Interviewer: The site on this target, a DUF4411 family protein, mixes oily side chains with polar and charged ones. How does a minibinder cover the former without burying the latter unpaired?

The target is: MSKKYVIDACALINASKNYNMTKKAFSHIWQAFNELVENGQLISSSEIFEELKDDDIVKWAKEHKDAFLPLSKEVQLKTTEILQQFPQIIKIQTKGSSNGDPFLIATAILEDGIIVTDEGNKNNGIPMVCESLGVEYMKLNDMLDEVLE

The starting binder is: MSEEDEEEERELRREERREIREVARAAKENKGSPKFKEAFQRFVEVLGRLQEAREKEERREEERRRRRQ

Folding the sequences together gives this model.
């Protein structure tokens, strides 16, 4: 039975930092990412795409842009429901775009997916919303434990 | 990217920050209100314009790559 993983920006950034995709030592990890994307099992949101800044992960994301789903009307409607119930997930930033989280959660709900995030903020972040709504989530390395075997 | 494209994107990112601040304020003060929904709609419209600007630049870059082949 195949799972659908919905990955956030911090997990992608951590993956590229921890497992340098230019090194042969980590090629099996990135092959697994590529296979999940090709199978429709690894997705994200177009707003998460916009949060990626590092050249290597940006290049990878551009090569797999179809995995970053657009803000459909259904996603937008679900996002408003999330923001009305959890306005604390909105983060005011002075640098860059960082408003992808509510869209990511909306995407995961509509796709019946498992959120992959390394965020630990249970009070104001993705874990808090997931715990309240019953959305399954896991850390990046937990996903890798499932898919590399 | 031309200097005009960079200035347009910078203006759009300034609009993005302004609209998300308005969404945050309205979500706290006017949950479920028409003001919150209108602020959210304006925010999404700005996100759409940013995506369009980025997609145009990506198409130009890809065409340049193909011409070198």
């Amino acid at each position: 039975m195949s799972k659908k993983y919905v990955i956030d920006a911090c997990a992608l950034i951590n993956a590229s930092k921890n497992y340098n995709m230019t090194k042969k030592a980590f090629s099996h990890i990135w092959q697994a990412f590529n296979e999940l994307v090709e199978n429709g099992q690894l997705i994200s949101s177009s707003e998460i795409f916009e949060e990626l800044k590092d050249d290597d992960i940006v290049k990878w994301a551009k090569e797999h842009k179809d995995a970053f789903l657009p803000l459909s009307k259904e996603v937008q409607l679900k996002t408003t429901e999330i923001l009305q119930q959890f306005p604390q997930i909105i983060k005011i930033q002075t640098k860059g775009s960082s408003n992808g989280d509510p869209f990511l959660i909306a995407t995961a709900i509509l796709e019946d997916g498992i959120i992959v995030t390394d965020e630990g903020n249970k009070n104001n972040g993705i874990p808090m919303v997931c715990e309240s709504l019953g959305v399954e989530y896991m850390k990046l390395n937990d996903m890798l434990d499932e898919v590399l075997e | 990217m031309s200097e005009e494209d960079e200035e347009e994107e910078r203006e759009l990112r300034r609009e993005e920050r302004r609209e998300i601040r308005e969404v945050a304020r309205a979500a706290k003060e006017n949950k479920g209100s028409p003001k919150f929904k209108e602020a959210f709609q304006r925010f999404v419209e700005v996100l759409g314009r940013l995506q369009e600007a980025r997609e145009k630049e990506e198409r130009r870059e890809e065409e340049r790559r193909r011409r070198r082949q």

Designer: It begins with two helices. The first lies against the target's Ile90 and Ile92 loop, while the second runs from target Leu83 past Phe103 to Glu47 and Glu50. Every structure here, and every gain, loss or lack of change, is computed rather than measured.

Interviewer: Call the best binder so far the template. What comes of changing its isoleucine 20 to leucine and glutamine 51 to histidine?

Designer: The pair is predicted to improve binding and becomes the template. Leu20 keeps target Ile90 and also reaches Ile92, while position 51 trades hydrogen bonds to target Ser46 and Glu47 for glancing contact with Glu50 and Lys65. Better coverage of the oily loop may outweigh that loss, though neither replacement is isolated.

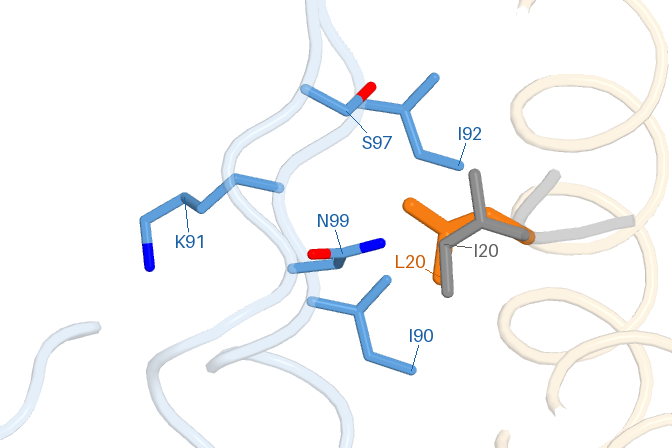
Isoleucine 20 to leucine near target Ile90 and Ile92, with the old side chain gray, the new orange and target residues blue. The close-ups each come from a single predicted structure, whose polar contacts are dashed; the text follows the consensus of the predictions, so the two can differ.

Interviewer: What about phenylalanine 40 to valine, phenylalanine 43 to tyrosine and leucine 47 to alanine?

Designer: This variant is predicted to boost binding greatly, so all three carry forward. The binder shifts: Val40 sits on target Thr80, Leu83 and Gln84, giving up Phe40's reach to Phe103. Tyr43 spans target Leu83 and Phe103 instead of Asn99 and Phe103, and Ala47 retains Phe103. Binder Lys31 and Phe36 gain target Pro87, though some loop contacts go. Smaller neighbors may let the aromatic ring settle better.

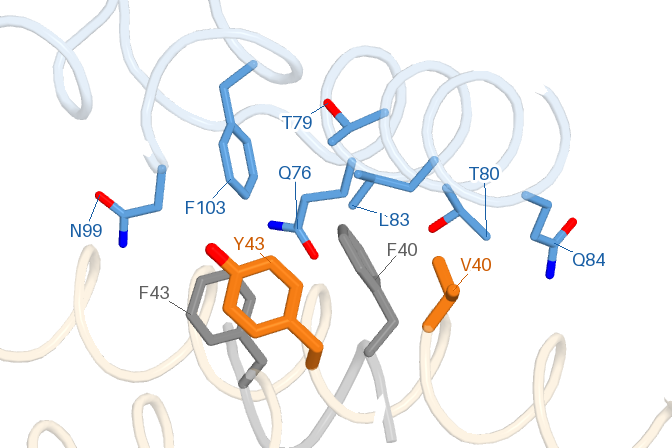
Phenylalanine 40 to valine and phenylalanine 43 to tyrosine, with target Thr80, Leu83, Gln84 and Phe103.

Interviewer: And arginine 13 to lysine, alanine 24 to aspartate and arginine 68 to glutamine?

Designer: Predicted binding is about the same, and the template stays. Asp24 reaches target Ile92, where alanine has no lasting contact, but without evident benefit. Positions 13 and 68 remain off the interface.

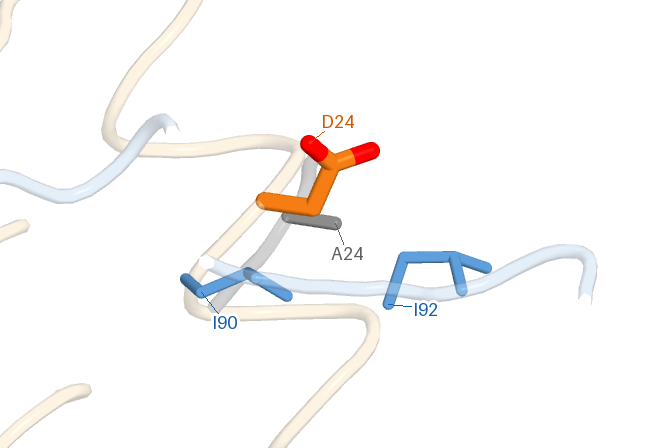
Alanine 24 to aspartate beside target Ile90 and Ile92.

Interviewer: Suppose we change lysine 31 to arginine, valine 40 to threonine and tyrosine 43 to glutamate?

Designer: That is predicted to impair binding severely. Arg31 keeps target Pro87, but Thr40 loses Thr80, and Glu43 loses Phe103 and only grazes Leu83. Putting a charge in place of a ring on this hydrophobic patch is probably costly.

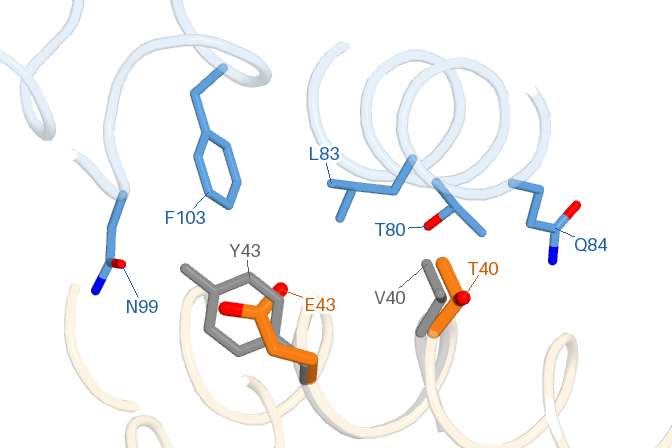
Valine 40 to threonine and tyrosine 43 to glutamate, with target Thr80, Leu83 and Phe103.

Interviewer: How about lysine 37 to histidine, tyrosine 43 to isoleucine and arginine 54 to histidine?

Designer: Together they are predicted to diminish binding sharply. Ile43, though hydrophobic, holds target Leu83 without Phe103. His37 loses the backbone hydrogen bond to target Gln84, His54 loses the salt bridges to Glu47 and Glu50, and the binder moves. Any of these could contribute.

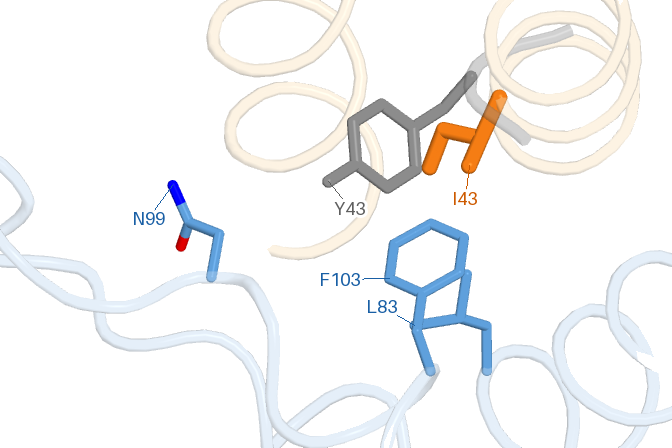
Tyrosine 43 to isoleucine near target Leu83, Asn99 and Phe103.

Interviewer: What follows from glutamine 41 to threonine, tyrosine 43 to histidine and histidine 51 to isoleucine?

Designer: The variant is predicted to impair binding greatly. It cannot be placed reliably, so its contacts are unknown. In the template, His51 now rests on target Pro70 and Leu71 and hydrogen-bonds to Ser46 and the Leu71 backbone. Isoleucine's side chain cannot form such bonds, and shrinking the ring at 43 may hurt too.

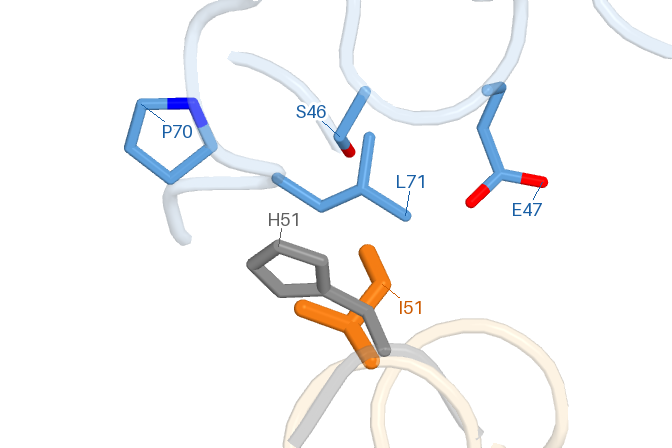
Histidine 51 to isoleucine near target Ser46, Pro70 and Leu71, with the variant overlaid on the earlier pose.

Interviewer: And lysine 31 to leucine, glutamine 41 to serine and valine 44 to leucine?

Designer: These are predicted to diminish binding. Leu44 adds target Thr79 and Phe103 to valine's Gln76 and Thr80, but binder Ala47 loses Phe103. Leu31 still meets target Pro87, and position 41 stays peripheral. The contacts offer no clear cause.

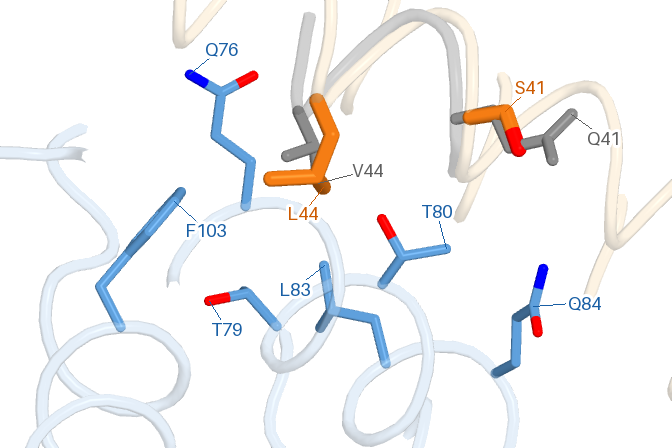
Valine 44 to leucine and glutamine 41 to serine, with target Gln76, Thr80, Gln84 and Phe103.

Interviewer: What about phenylalanine 36 to threonine, glutamine 41 to leucine and alanine 47 to leucine?

Designer: This set is predicted to impair binding severely, leaving no trustworthy arrangement to inspect. Removing the ring that covers target Gln84 and Pro87 may matter. Leu47 might crowd target Phe103, although the starting binder accommodates it.

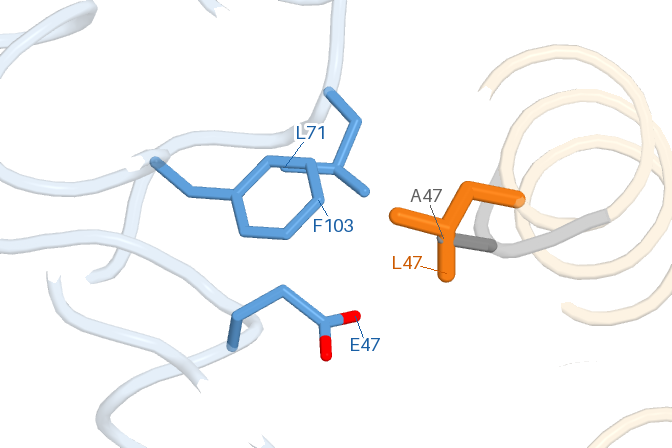
Alanine 47 to leucine near target Glu47, Leu71 and Phe103.

Interviewer: Take glutamate 16 to phenylalanine, alanine 27 to glycine and histidine 51 to tyrosine.

Designer: They are predicted to diminish binding greatly. Phe16 gains target Phe103, but Tyr51 lies on Leu71 and Ser72 without histidine's hydrogen bonds. Gly27 still skims target Pro87 and may loosen the first helix.

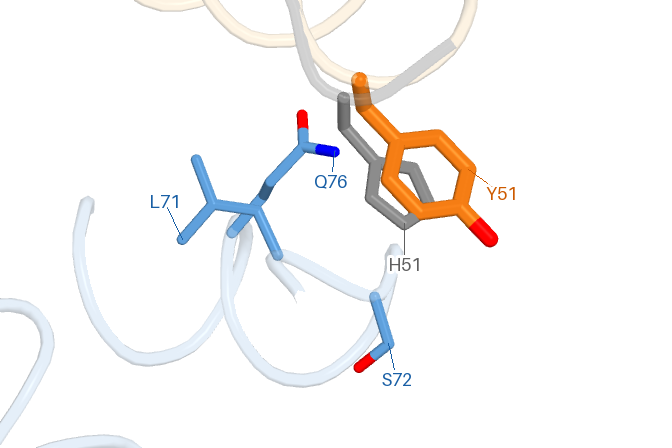
Histidine 51 to tyrosine near target Leu71, Ser72 and Gln76, with the old binder overlaid on the new pose.

Interviewer: What if glutamine 41 to glutamate accompanies valine 44 to leucine?

Designer: Binding is predicted to hold steady, so neither is kept. Leu44 again adds target Thr79 and Phe103, while Glu41 only brushes Thr80 and Gln84. Leucine seems tolerable here, suggesting that the earlier Leu44 variant suffers from its other replacements or their combination.

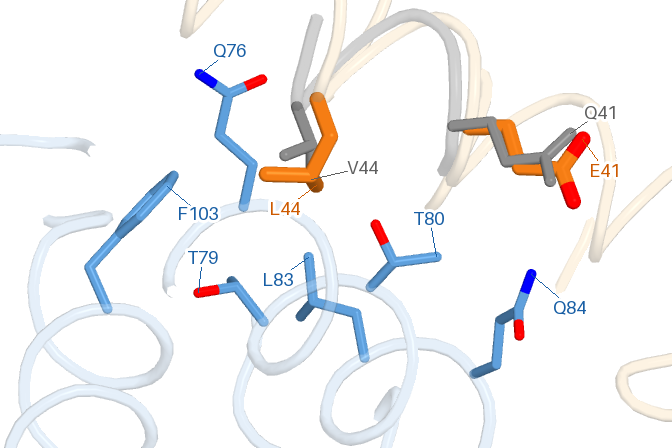
Valine 44 to leucine and glutamine 41 to glutamate, with target Thr79, Thr80, Gln84 and Phe103.

Interviewer: And glutamate 16 to tyrosine, leucine 20 to glutamate and valine 40 to glutamate?

Designer: That combination is predicted to impair binding heavily. Glu20 exchanges target Ile90 for a hydrogen bond to Asn99, and Glu40 loses Thr80 while staying against Leu83 and Gln84. Tyr16 bonds to the target's Asn99 backbone, but such gains probably cannot repay stripping water from carboxylates near oily surfaces.

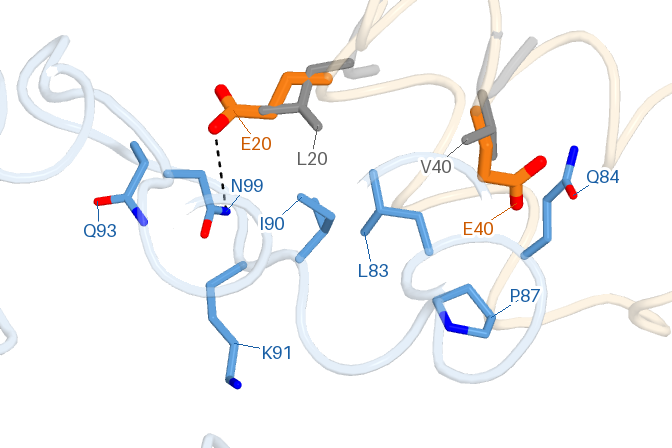
Valine 40 to glutamate and leucine 20 to glutamate, with target Leu83, Gln84, Ile90 and Asn99.

Interviewer: How do valine 23 to alanine, alanine 24 to aspartate and glutamate 57 to methionine fare?

Designer: They are predicted to boost binding and enter the template. Ala23 eases off target Ile90, Asp24 settles on Ile90 and Ile92, and binder Arg21 regains Ile92, although Arg54 loses its bridge to target Glu47. Position 57 has no lasting contact either way. Since Asp24 also appears in a neutral variant, it may need the room Ala23 leaves, but Met57 could contribute indirectly.

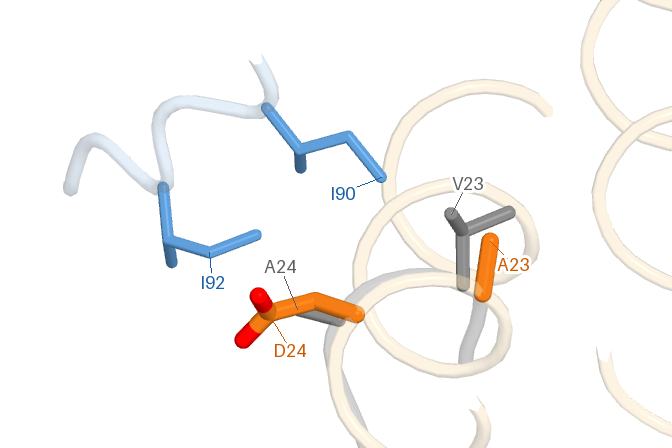
Alanine 24 to aspartate and valine 23 to alanine beside target Ile90 and Ile92.

Interviewer: What about glutamate 29 to alanine and glutamine 41 to lysine?

Designer: No real change in binding is predicted, and the template stands. Position 29 stays clear of the target, and Lys41, like glutamine, only skirts target Thr80 and Gln84.

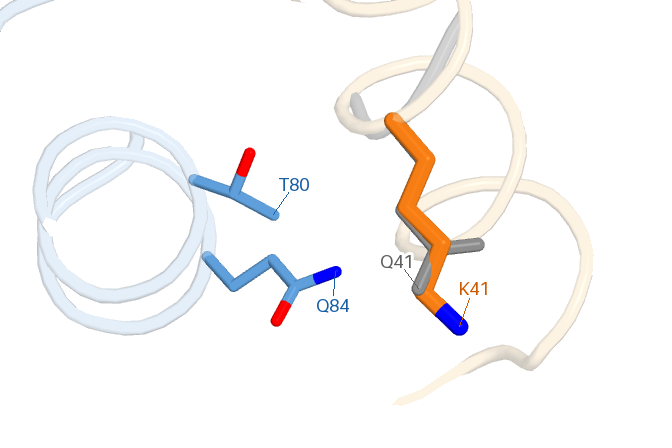
Glutamine 41 to lysine near target Thr80 and Gln84.

Interviewer: And lysine 31 to glycine with glutamate 62 to alanine?

Designer: The predicted effect is neutral, so neither carries forward. Gly31, in the binder's loop, largely releases target Pro87, while binder Phe36 gains Leu83 and Ile90, perhaps compensating. Position 62 remains outside the interface.

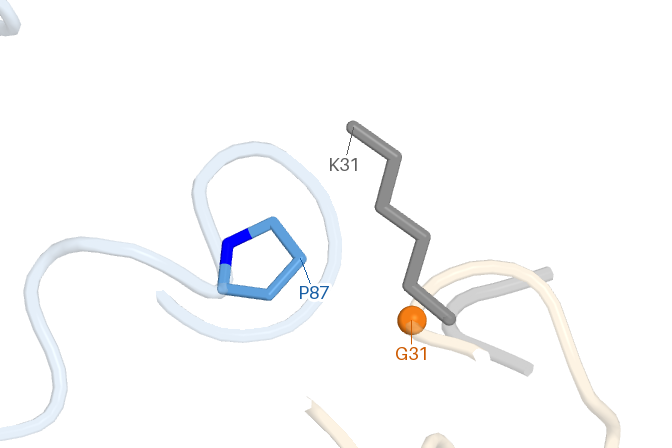
Lysine 31 to glycine beside target Pro87.

Interviewer: Consider glutamate 16 to lysine, lysine 31 to glycine and arginine 60 to lysine.

Designer: Predicted binding stays level, leaving the template as it is. Lys16 turns a like-charge encounter with target Glu47 into a salt bridge, Gly31 behaves as before, and position 60 has no partner. Water may screen the new bridge enough to make it worth little.

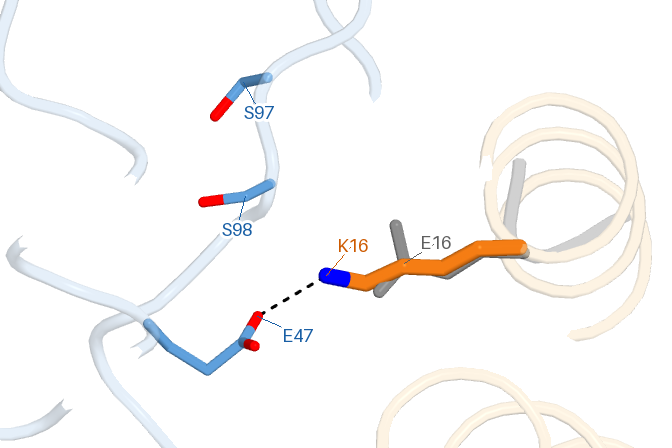
Glutamate 16 to lysine near target Glu47, Ser97 and Ser98.

Interviewer: What comes of glutamate 16 to aspartate and arginine 54 to proline?

Designer: The pair is predicted to diminish binding greatly. Asp16 has no stable contact, and Pro54 forfeits the salt bridge to target Glu50. Lacking a backbone amide hydrogen, proline probably also distorts the second helix. The binder shifts, and its Leu20 leaves target Ile90 and Ile92.

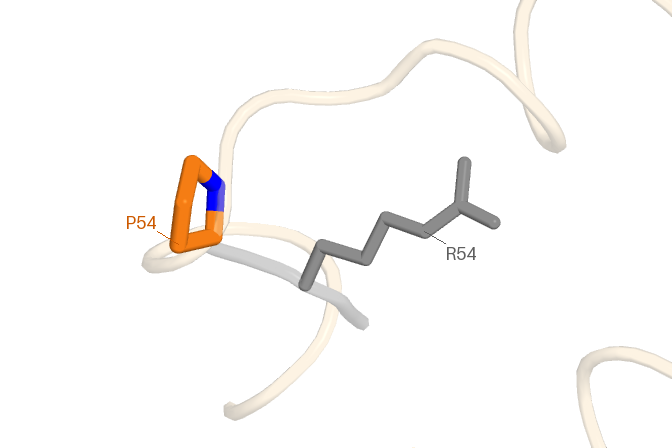
Arginine 54 to proline, with the old binder overlaid on the new pose.

Interviewer: Which design comes out best overall?

Designer: The template carrying Leu20, Ala23, Asp24, Val40, Tyr43, Ala47, His51 and Met57. Together these replacements are predicted to improve binding greatly over the start, with a confidently modelled interface.

Its sequence is: MSEEDEEEERELRREERRELREADRAAKENKGSPKFKEAVQRYVEVAGRLHEAREKMERREEERRRRRQ

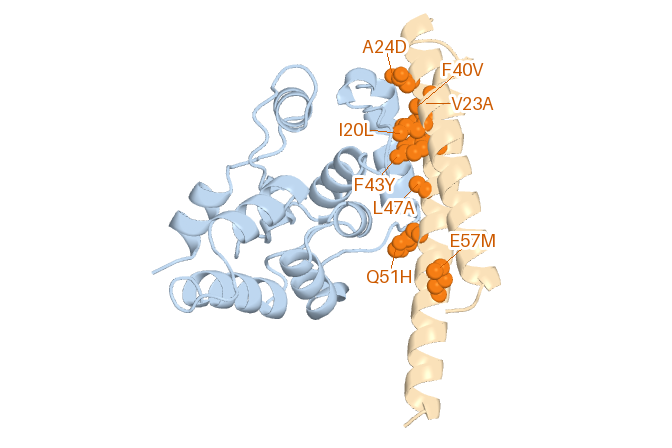
The whole final complex, with the target pale blue, the binder pale orange and side chains that differ from the start as orange spheres.

Interviewer: So what does this target want from a binder?

Designer: The predictions favor an aromatic Tyr43 across target Leu83 and Phe103, flanked by compact, nonpolar Val40 and Ala47, with valine or leucine at 44. Binder Phe36 covers target Gln84 and Pro87, while Leu20, Arg21 and Asp24, beside a small Ala23, meet the target's isoleucine loop. At the polar end, they favor His51 hydrogen-bonding to target Ser46 and the Leu71 backbone, and Arg54 pairing with Glu50.

They disfavor carboxylates at binder positions 20, 40 and 43, removing the rings at 36 and 43, losing His51's hydrogen bonds, and proline in the second helix. Because the replacements come in groups, each of these individual preferences remains an inference.